Biochemist: Which surface of the target does this binder cover? The target is a DUF4279 domain-containing protein from Bacteroidota, and the binder is a 64-residue helical miniprotein.

Target sequence: MTDTLIIQKAIEEIETKTFGVTEQLLDIHQVVYENDQPRVARVDTEKEDGSAIVYFPVKDEKFYLVIYLDTKPQVSVRSIGTENYNSVYLGVCSEMFSMQELTEMTKLKVTEGHCKGDKRGKNGSTYWKYSKVCFEPNPEPDEFEDKLKKLLDVLETDKEGIKQLVEKADACIQVAQVFHIGNTMIGGSFIDNESIKRMANLNLSIDFDLSVGGNLYK

Starting binder: MPEKEIISLFFGNPAFLLKKAAKESEDPETVKKVLEAENKRSGRKNPQRTLREIDAFIEELKAA

In silico complex, binder last:
């Protein structure tokens, strides 16, 4: 089974709107098009129950329109919804150390950062008072729970480096979530006991920045 | 109402599901069974929270 059939079935639902939620969402939002077809940001086929998820970016929004499919006995659309945007990363700030010094405390690859003293803002009228490095190994569309676990998998490859960053700087797991305003957040964001233990072993706290976007349902 | 429509509306637009199910005189116990089965089947994150959310929705539907 290739992703081609799964994507084809998902796009068919976008076009035919056989589910009420599809019609309702597309009444208030537009998916991003690329080469005259809905753009697919990700196809997730790794679920244990054999289901698949196709993520469609929404124009001018951070959250996704998602189509859930069964793949057995054949590919069919099961349900439609929105998935919030999730960014889950380790953020490390210091007024004492440079970006390079923070980077050198660990073997992990820095995704982005800035130095104390760098220009801040559009016209450079202010300056950063601290250095920052970020480690975001899973930037693709994904559920919060999976992103947290993938982050912890990466951080645990250098437990000593992470503990040093926590000791010498302000290190914290940072979570940004952006929900569609009509999303009732059923099930919420869940941190299982194993993940709690893993964060505690690395001496990490977790910080959430939650917001909503998009248009109300009619 | 088809089961997949009940599932999709509950997770995507539960206010509309409430209005539609009440208008169509859907049996609240039938809706409950569909949603509980999906919660169990799908490996949904935090299934105990989702069960409470289903129960609250069903109480609201009974009152409608």
């Amino acid at each position: 089974m290739t992703d081609t059939l799964i994507i084809q079935k998902a796009i068919e639902e976008i076009e035919t709107k056989t589910f009420g939620v599809t019609e309702q969402l597309l009444d208030i939002h537009q998916v991003v098009y690329e080469n005259d077809q809905p753009r697919v940001a990700r196809v997730d086929t790794e679920k244990e129950d054999g289901s698949a998820i196709v993520y469609f970016p929404v124009k001018d929004e951070k959250f996704y329109l998602v189509i859930y499919l069964d793949t057995k006995p054949q590919v069919s659309v099961r349900s439609i919804g929105t998935e919030n945007y999730n960014s889950v990363y380790l953020g490390v700030c210091s007024e004492m150390f440079s970006m390079q010094e923070l980077t050198e405390m660990t073997k992990l690859k820095v995704t982005e950062g800035h130095c104390k003293g760098d220009k801040r803002g559009k016209n450079g009228s202010t300056y950063w008072k601290y250095s920052k490095v970020c480690f975001e190994p899973n930037p693709e569309p994904d559920e919060f729970e999976d992103k947290l676990k993938k982050l912890l998998d990466v951080l645990e490859t250098d437990k000593e480096g992470i503990k040093q960053l926590v000791e010498k700087a302000d290190a914290c797991i940072q979570v940004a979530q952006v929900f569609h305003i009509g999303n009732t957040m059923i099930g919420g964001s869940f941190i299982d006991n194993e993940s709690i233990k893993r964060m505690a072993n690395l001496n990490l706290s977790i910080d959430f920045d939650l917001s909503v976007g998009g248009n109300l349902y009619k | 109402m088809p089961e997949k429509e009940i599932i999709s509306l509950f997770f995507g637009n539960p206010a509309f599901l409430l209005k539609k199910a009440a208008k169509e005189s859907e049996d609240p116990e039938t809706v409950k069974k569909v949603l509980e089965a999906e919660n169990k089947r799908s490996g949904r994150k935090n299934p105990q929270r989702t069960l409470r959310e289903i129960d609250a929705f069903i109480e609201e539907l009974k009152a409608a």

Structural biologist: It covers the target's helix bearing Val21 and Gln24, the strand around Arg78, the loop around Gly187 and an acidic patch at Glu145. All structures and outcomes here are computed, and none is measured in an assay. Each mutant is compared with the reference, the best design so far.

Biochemist: Leu9, in the binder's first helix, rests against the target's Val21. Does L9F make the binder less sticky?

Structural biologist: No, it is predicted to become stickier, so this is the new reference. Phe9 spans the target's Gly20, Val21 and Gln24, and the binder's Glu5 gains a hydrogen bond to the Gly20 backbone. A broad ring probably suits the flat surface that glycine leaves on a helix.

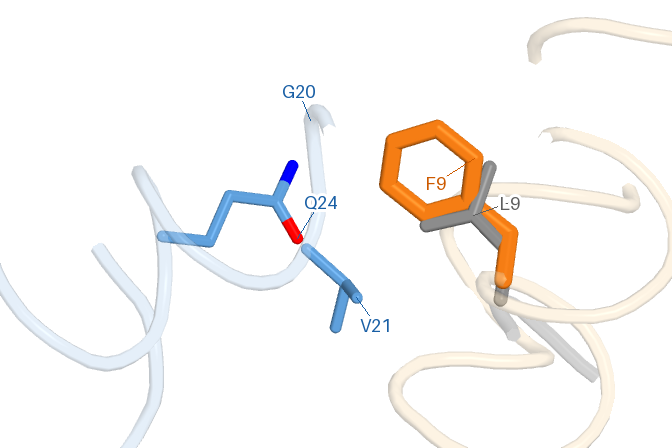
L9F beside target Gly20, Val21 and Gln24, with the old side chain gray, the new one orange and target residues blue. Dashes in these pictures mark polar contacts in a single prediction; the text goes by what most predictions agree on, which may be fewer bonds.

Biochemist: Phe16, in the binder's second helix, just grazes the target's Gln24. Is F16L better, worse or the same for binding?

Structural biologist: Much worse, by prediction, with no reliable bound pose. So faint a contact doesn't explain that; perhaps the ring supports the binder's own fold.

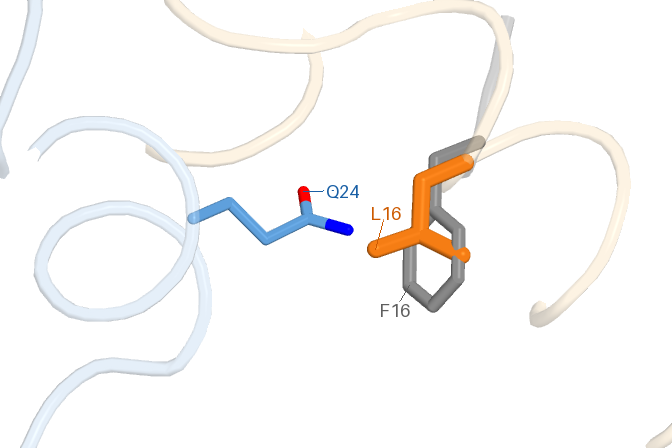
F16L beside target Gln24.

Biochemist: The binder's Phe9 covers target Gly20, Val21 and Gln24, and its Phe10 lies against target Met185. Briefly: F9L+F10Q and binding?

Structural biologist: The pair is predicted to impair it severely, leaving the binder's placement uncertain. Giving up the ring at 9 and making 10 polar could each weaken hydrophobic packing.

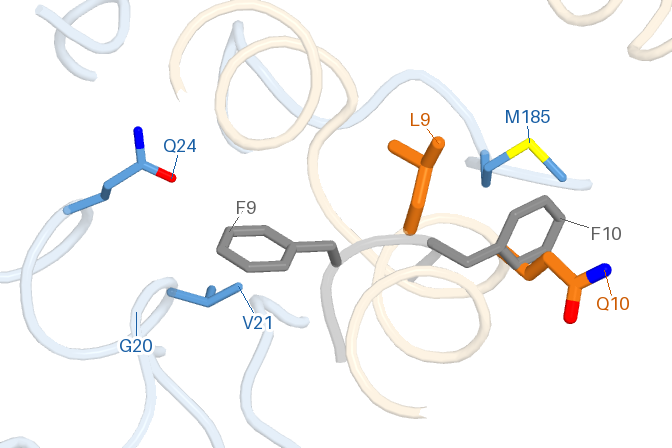
F9L+F10Q with target Gly20, Val21, Gln24 and Met185.

Biochemist: Glu36, in the binder's third helix, has no lasting contact with the target. Would E36Q hurt binding?

Structural biologist: No, likely no real effect, and the reference stays. Gln36 also stays clear of the target, so the charge here seems to matter little.

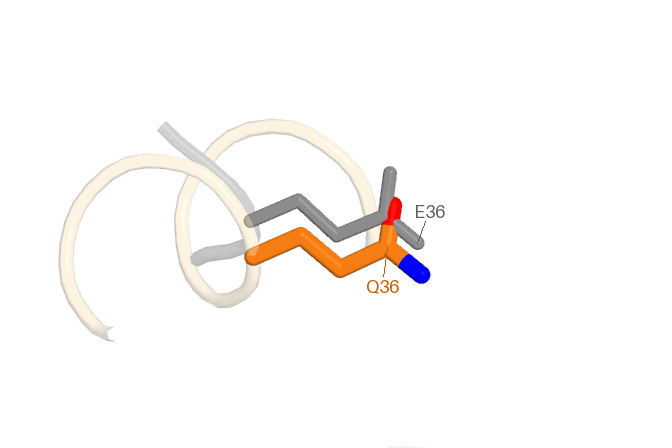
E36Q, with no target residue near enough to draw.

Biochemist: Return to the binder's Phe10, against target Met185. Is F10A likely to gain or lose affinity?

Structural biologist: Likely neither; predicted affinity holds, and the edit isn't kept. Ala10 hardly reaches Met185, but the binder's Phe11 now leans on it, and its Lys45 gains a salt bridge to target Asp146. The binder's Glu5 loses its hydrogen bond. These shifts may balance, making the ring at 10 dispensable.

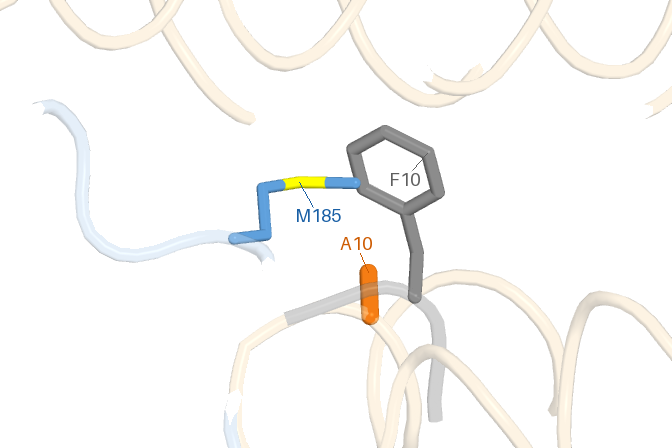
F10A beside target Met185.

Biochemist: The binder's Ser42, in a loop, hydrogen-bonds to target Asp49, while Phe9 sits on the target's Val21 helix. Does F9L+S42A make it less sticky?

Structural biologist: Yes, far less sticky in the prediction, with no dependable pose. Alanine lacks serine's hydrogen-bonding hydroxyl, and leucine undoes the earlier gain, so both may contribute.

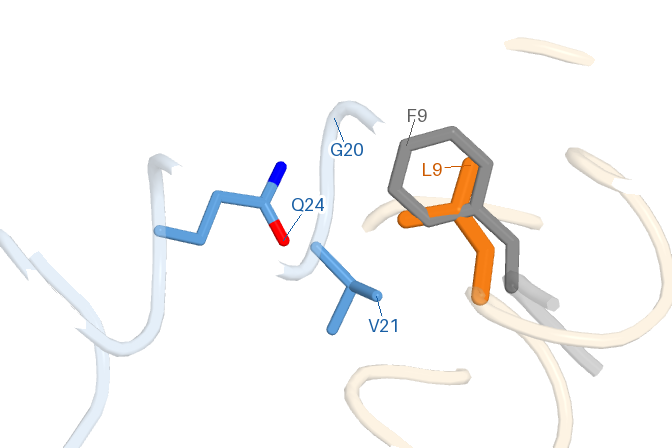
The F9L edit with target Gly20, Val21 and Gln24.

Biochemist: The binder's Phe11 brushes target Asn183 and Met185, and Pro14, starting its second helix, sits against Met185. Is F11D+P14V better, worse or the same?

Structural biologist: Predicted to be much worse, with no convincing complex. Aspartate may put a charge in greasy surroundings, and losing proline may disturb the turn between helices. I can't separate those effects.

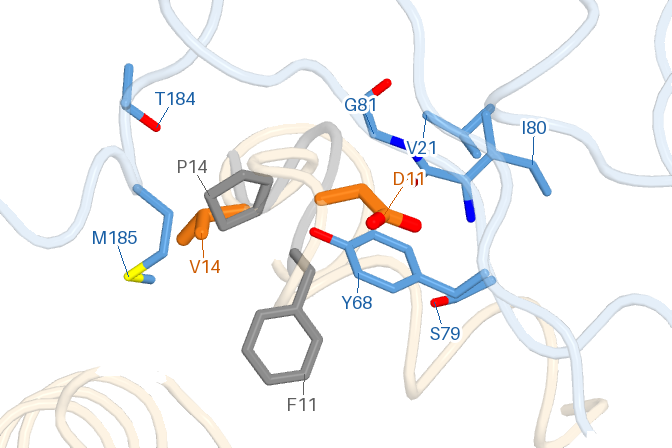
F11D+P14V laid onto the reference pose, with target residues including Tyr68, Ser79, Thr184 and Met185.

Biochemist: Back to the binder's Phe16 and its light touch on target Gln24. Briefly: F16V and binding?

Structural biologist: A large predicted impairment, and the pose is again unresolved. Both smaller aliphatic residues fare badly, which suggests that phenylalanine's bulk or shape does structural work.

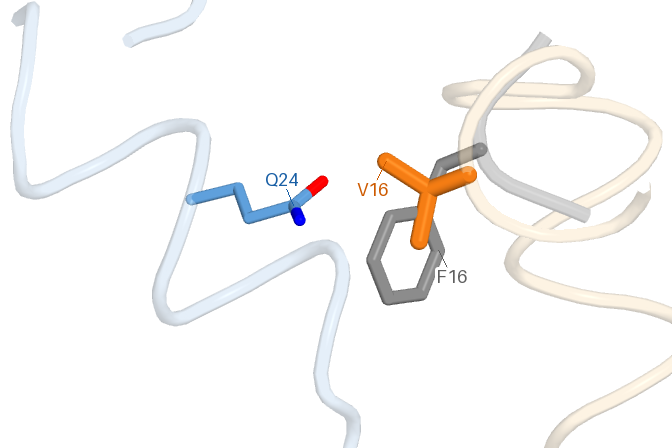
F16V beside target Gln24.

Biochemist: Glu38, in the binder's third helix, forms a salt bridge with target Arg78. Would E38Y hurt binding?

Structural biologist: Yes, it's predicted to hurt badly, and no trustworthy pose emerges. Tyrosine is bulky and cannot supply the negative charge. That charge may matter especially because the binder's Arg41 also lies close to Arg78.

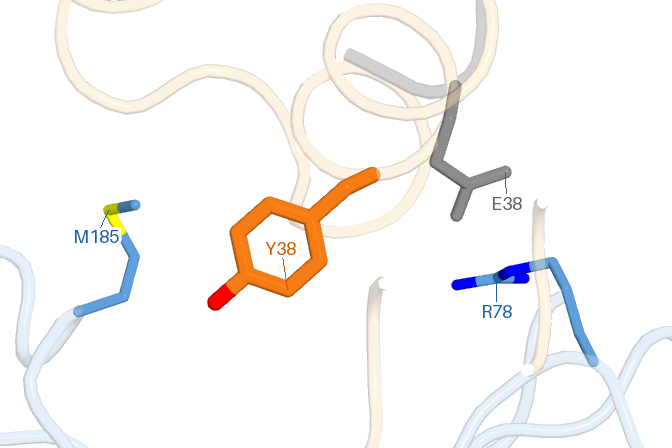
E38Y laid onto the reference pose, with target Arg78 and Met185.

Biochemist: Gly12 ends the binder's first helix, its backbone hydrogen-bonded to target Tyr217. Is G12E likely to gain or lose affinity?

Structural biologist: Likely to gain, and it becomes the reference. Glu12 packs against the target's Val21 and Gly81 and hydrogen-bonds to its Thr82, both backbone and side chain, as well as His180, Asn183 and Tyr217. It appears to fill a polar pocket that glycine leaves empty, with enough donors to repay a carboxylate for shedding water.

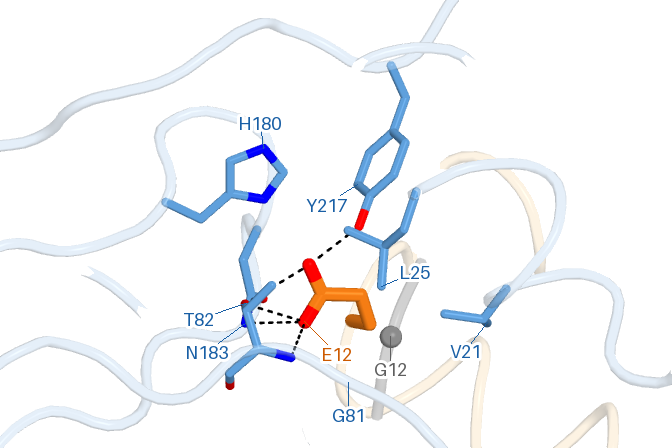
G12E among target residues including Val21, Thr82, His180, Asn183 and Tyr217.

Biochemist: In the binder's first helix, Lys4 lies along target Phe19, and Ser8 against target Val21 and Ser79. Does K4A+S8E make it less sticky?

Structural biologist: Yes, the predicted loss is large, and the binder finds no clear position. Alanine removes the long chain that covers Phe19, while glutamate may crowd a tight spot. Either could be responsible.

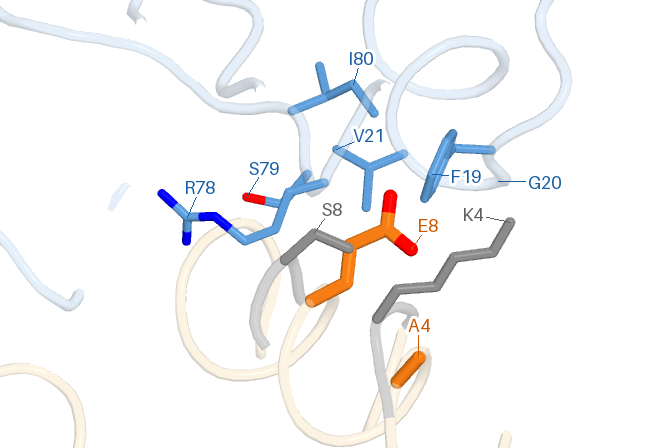
K4A+S8E with target residues including Phe19, Val21 and Ser79.

Biochemist: Besides Lys4 on target Phe19, the binder has Asn13 in a loop, hydrogen-bonding to target Gln24 and touching Tyr217. Is K4W+N13W better, worse or the same?

Structural biologist: Far worse, as modelled, without a credible pose. Tryptophan at 13 probably forfeits the amide's hydrogen bond, and either large ring could clash.

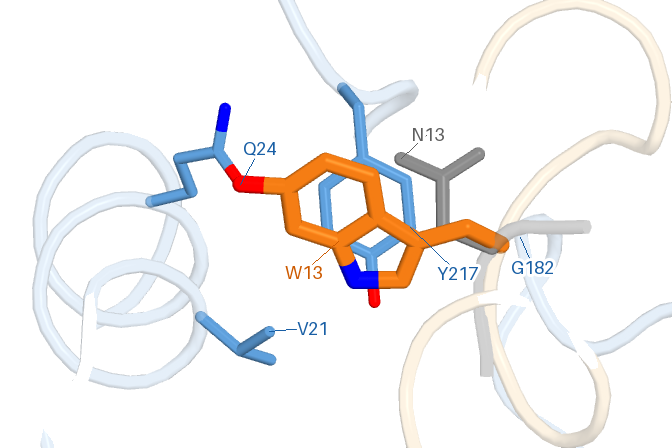
The N13W edit with target Val21, Gln24, Gly182 and Tyr217.

Biochemist: The binder's Ser8 touches target Val21 and Ser79, and its loop residue Lys45 makes salt bridges with target Glu83 and Glu145. Briefly: S8A+K45H and binding?

Structural biologist: The pair is predicted to improve it, and both edits join the reference. Ala8 packs against target Phe19. His45 gives up the salt bridges, but hydrogen-bonds to target Glu143 and rests on Glu145. Alanine favors helices and suits a nonpolar neighbor, and exposed salt bridges are often worth little, though neither edit can be credited alone.

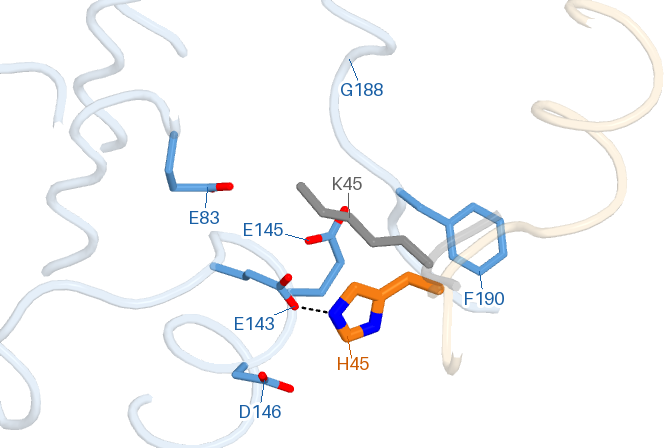
The K45H edit with target residues including Glu83, Glu143 and Glu145.

Biochemist: The backbone of the binder's Phe11 now hydrogen-bonds to target Asn183. Would F11Y hurt binding?

Structural biologist: Yes, it's predicted to hurt a great deal. Tyr11 packs against target Tyr68 and Ser79, but the Asn183 bond disappears, as does the contact between binder Ala8 and target Phe19. Accommodating the extra hydroxyl may shift the first helix.

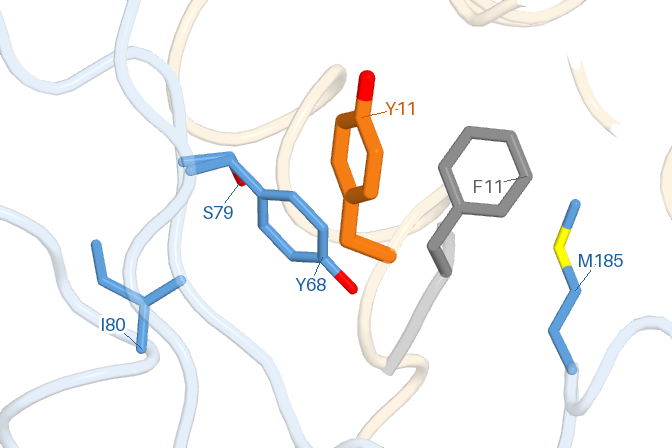
F11Y with target Tyr68, Ser79, Ile80 and Met185.

Biochemist: Take the binder's Phe11, bonded to target Asn183, together with Phe16, at the edge of target Gln24. Is F11I+F16V likely to gain or lose affinity?

Structural biologist: Likely to lose heavily, with no settled pose. F16V alone is already very damaging in an earlier reference, so this says little about isoleucine at 11.

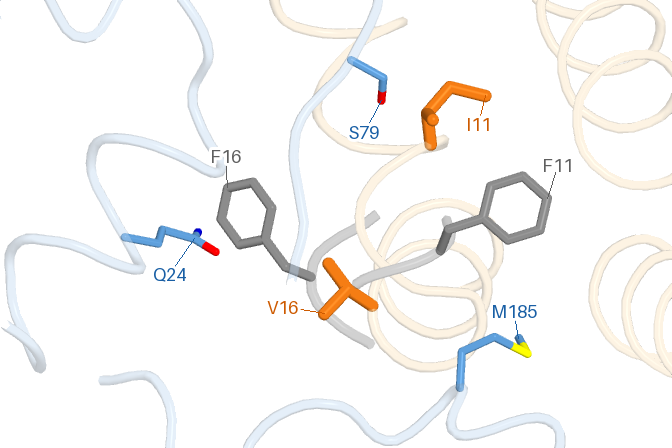
F11I+F16V laid onto the reference pose, with target Gln24, Ser79 and Met185.

Biochemist: The binder's Phe10 contacts target Met185, and its loop residue Asn46 rests on target Phe190. Does F10I+N46S make it less sticky?

Structural biologist: Yes, much less sticky by prediction, and its placement is unreliable. Since alanine is tolerated at 10, I suspect the shorter serine falls short of Phe190. But branched isoleucine could also strain the helix.

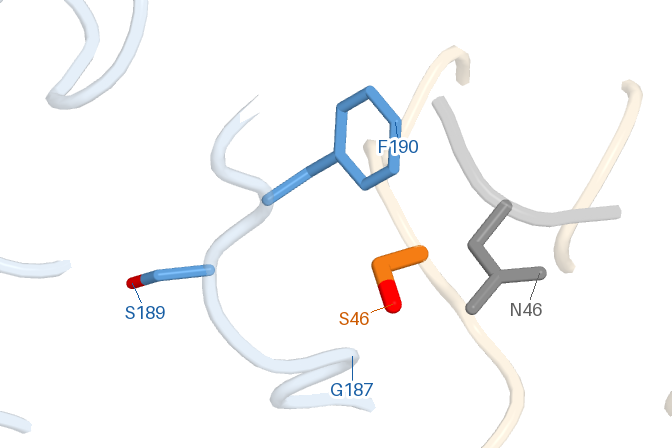
The N46S edit with target Gly187, Ser189 and Phe190.

Biochemist: The binder's Glu12 bonds to target Thr82, His180, Asn183 and Tyr217, while Phe16 skims target Gln24. Is E12D+F16W better, worse or the same?

Structural biologist: Much worse in the prediction. Asp12 keeps the Thr82 and Tyr217 bonds and gains a backbone bond to target Thr184, but loses His180 and Asn183. The binder's Phe11 also lets go of Asn183, while Trp16 packs on Gln24. Aspartate looks too short for the pocket, although tryptophan may share the blame.

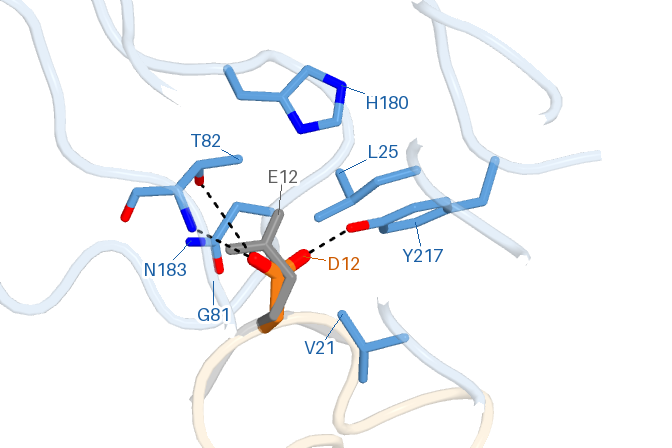
The E12D edit among target residues including Thr82, His180, Asn183 and Tyr217.

Biochemist: Ser25 and Glu26, in a binder loop, make no persistent target contact. Briefly: S25K+E26L and binding?

Structural biologist: They are predicted to improve it, and both are kept. Neither new residue engages the target, so contacts don't explain the gain. A change in loop shape or overall charge is possible.

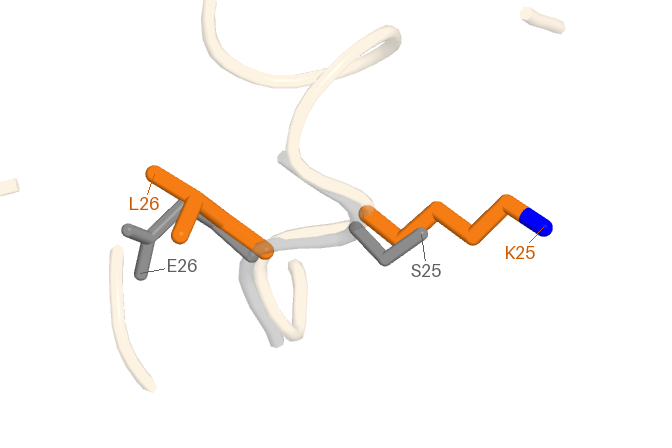
S25K+E26L, with no target residue near enough to draw.

Biochemist: Which design comes out best overall?

Structural biologist: That last mutant, which carries S8A+L9F+G12E+S25K+E26L+K45H. It is predicted to bind far better than the starting design, with a confidently modelled interface.

Final binder: MPEKEIIAFFFENPAFLLKKAAKEKLDPETVKKVLEAENKRSGRHNPQRTLREIDAFIEELKAA

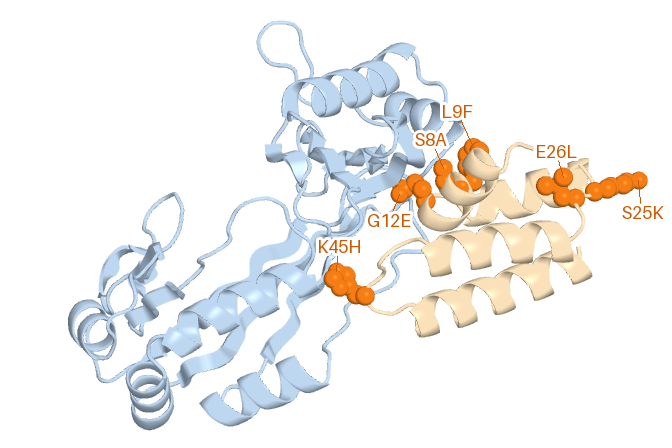
The whole final complex, with the target pale blue, the binder pale orange and side chains that differ from the start as orange spheres.

Biochemist: So what does this target want from a binder?

Structural biologist: The predictions favor an interface built around the binder's first helix. They want an aromatic ring at 9 over the target's Gly20, Val21 and Gln24, and a glutamate at 12 reaching its Thr82, His180, Asn183 and Tyr217. They also favor phenylalanine at binder positions 11 and 16, and an acid at 38 facing target Arg78.

Alanine at 8 with histidine at 45 is favored as a pair, as is lysine at 25 with leucine at 26. The binder's Lys4, Asn13, Pro14, Ser42 and Asn46 seem worth keeping, though each changes only alongside another edit. Position 10 tolerates alanine, and 36 glutamine.

The predictions argue against smaller aliphatic residues at 16 and tyrosine at 11 or 38. More tentatively, since the evidence comes from paired edits, they disfavor shortening Glu12 or placing an acid at 8 or 11.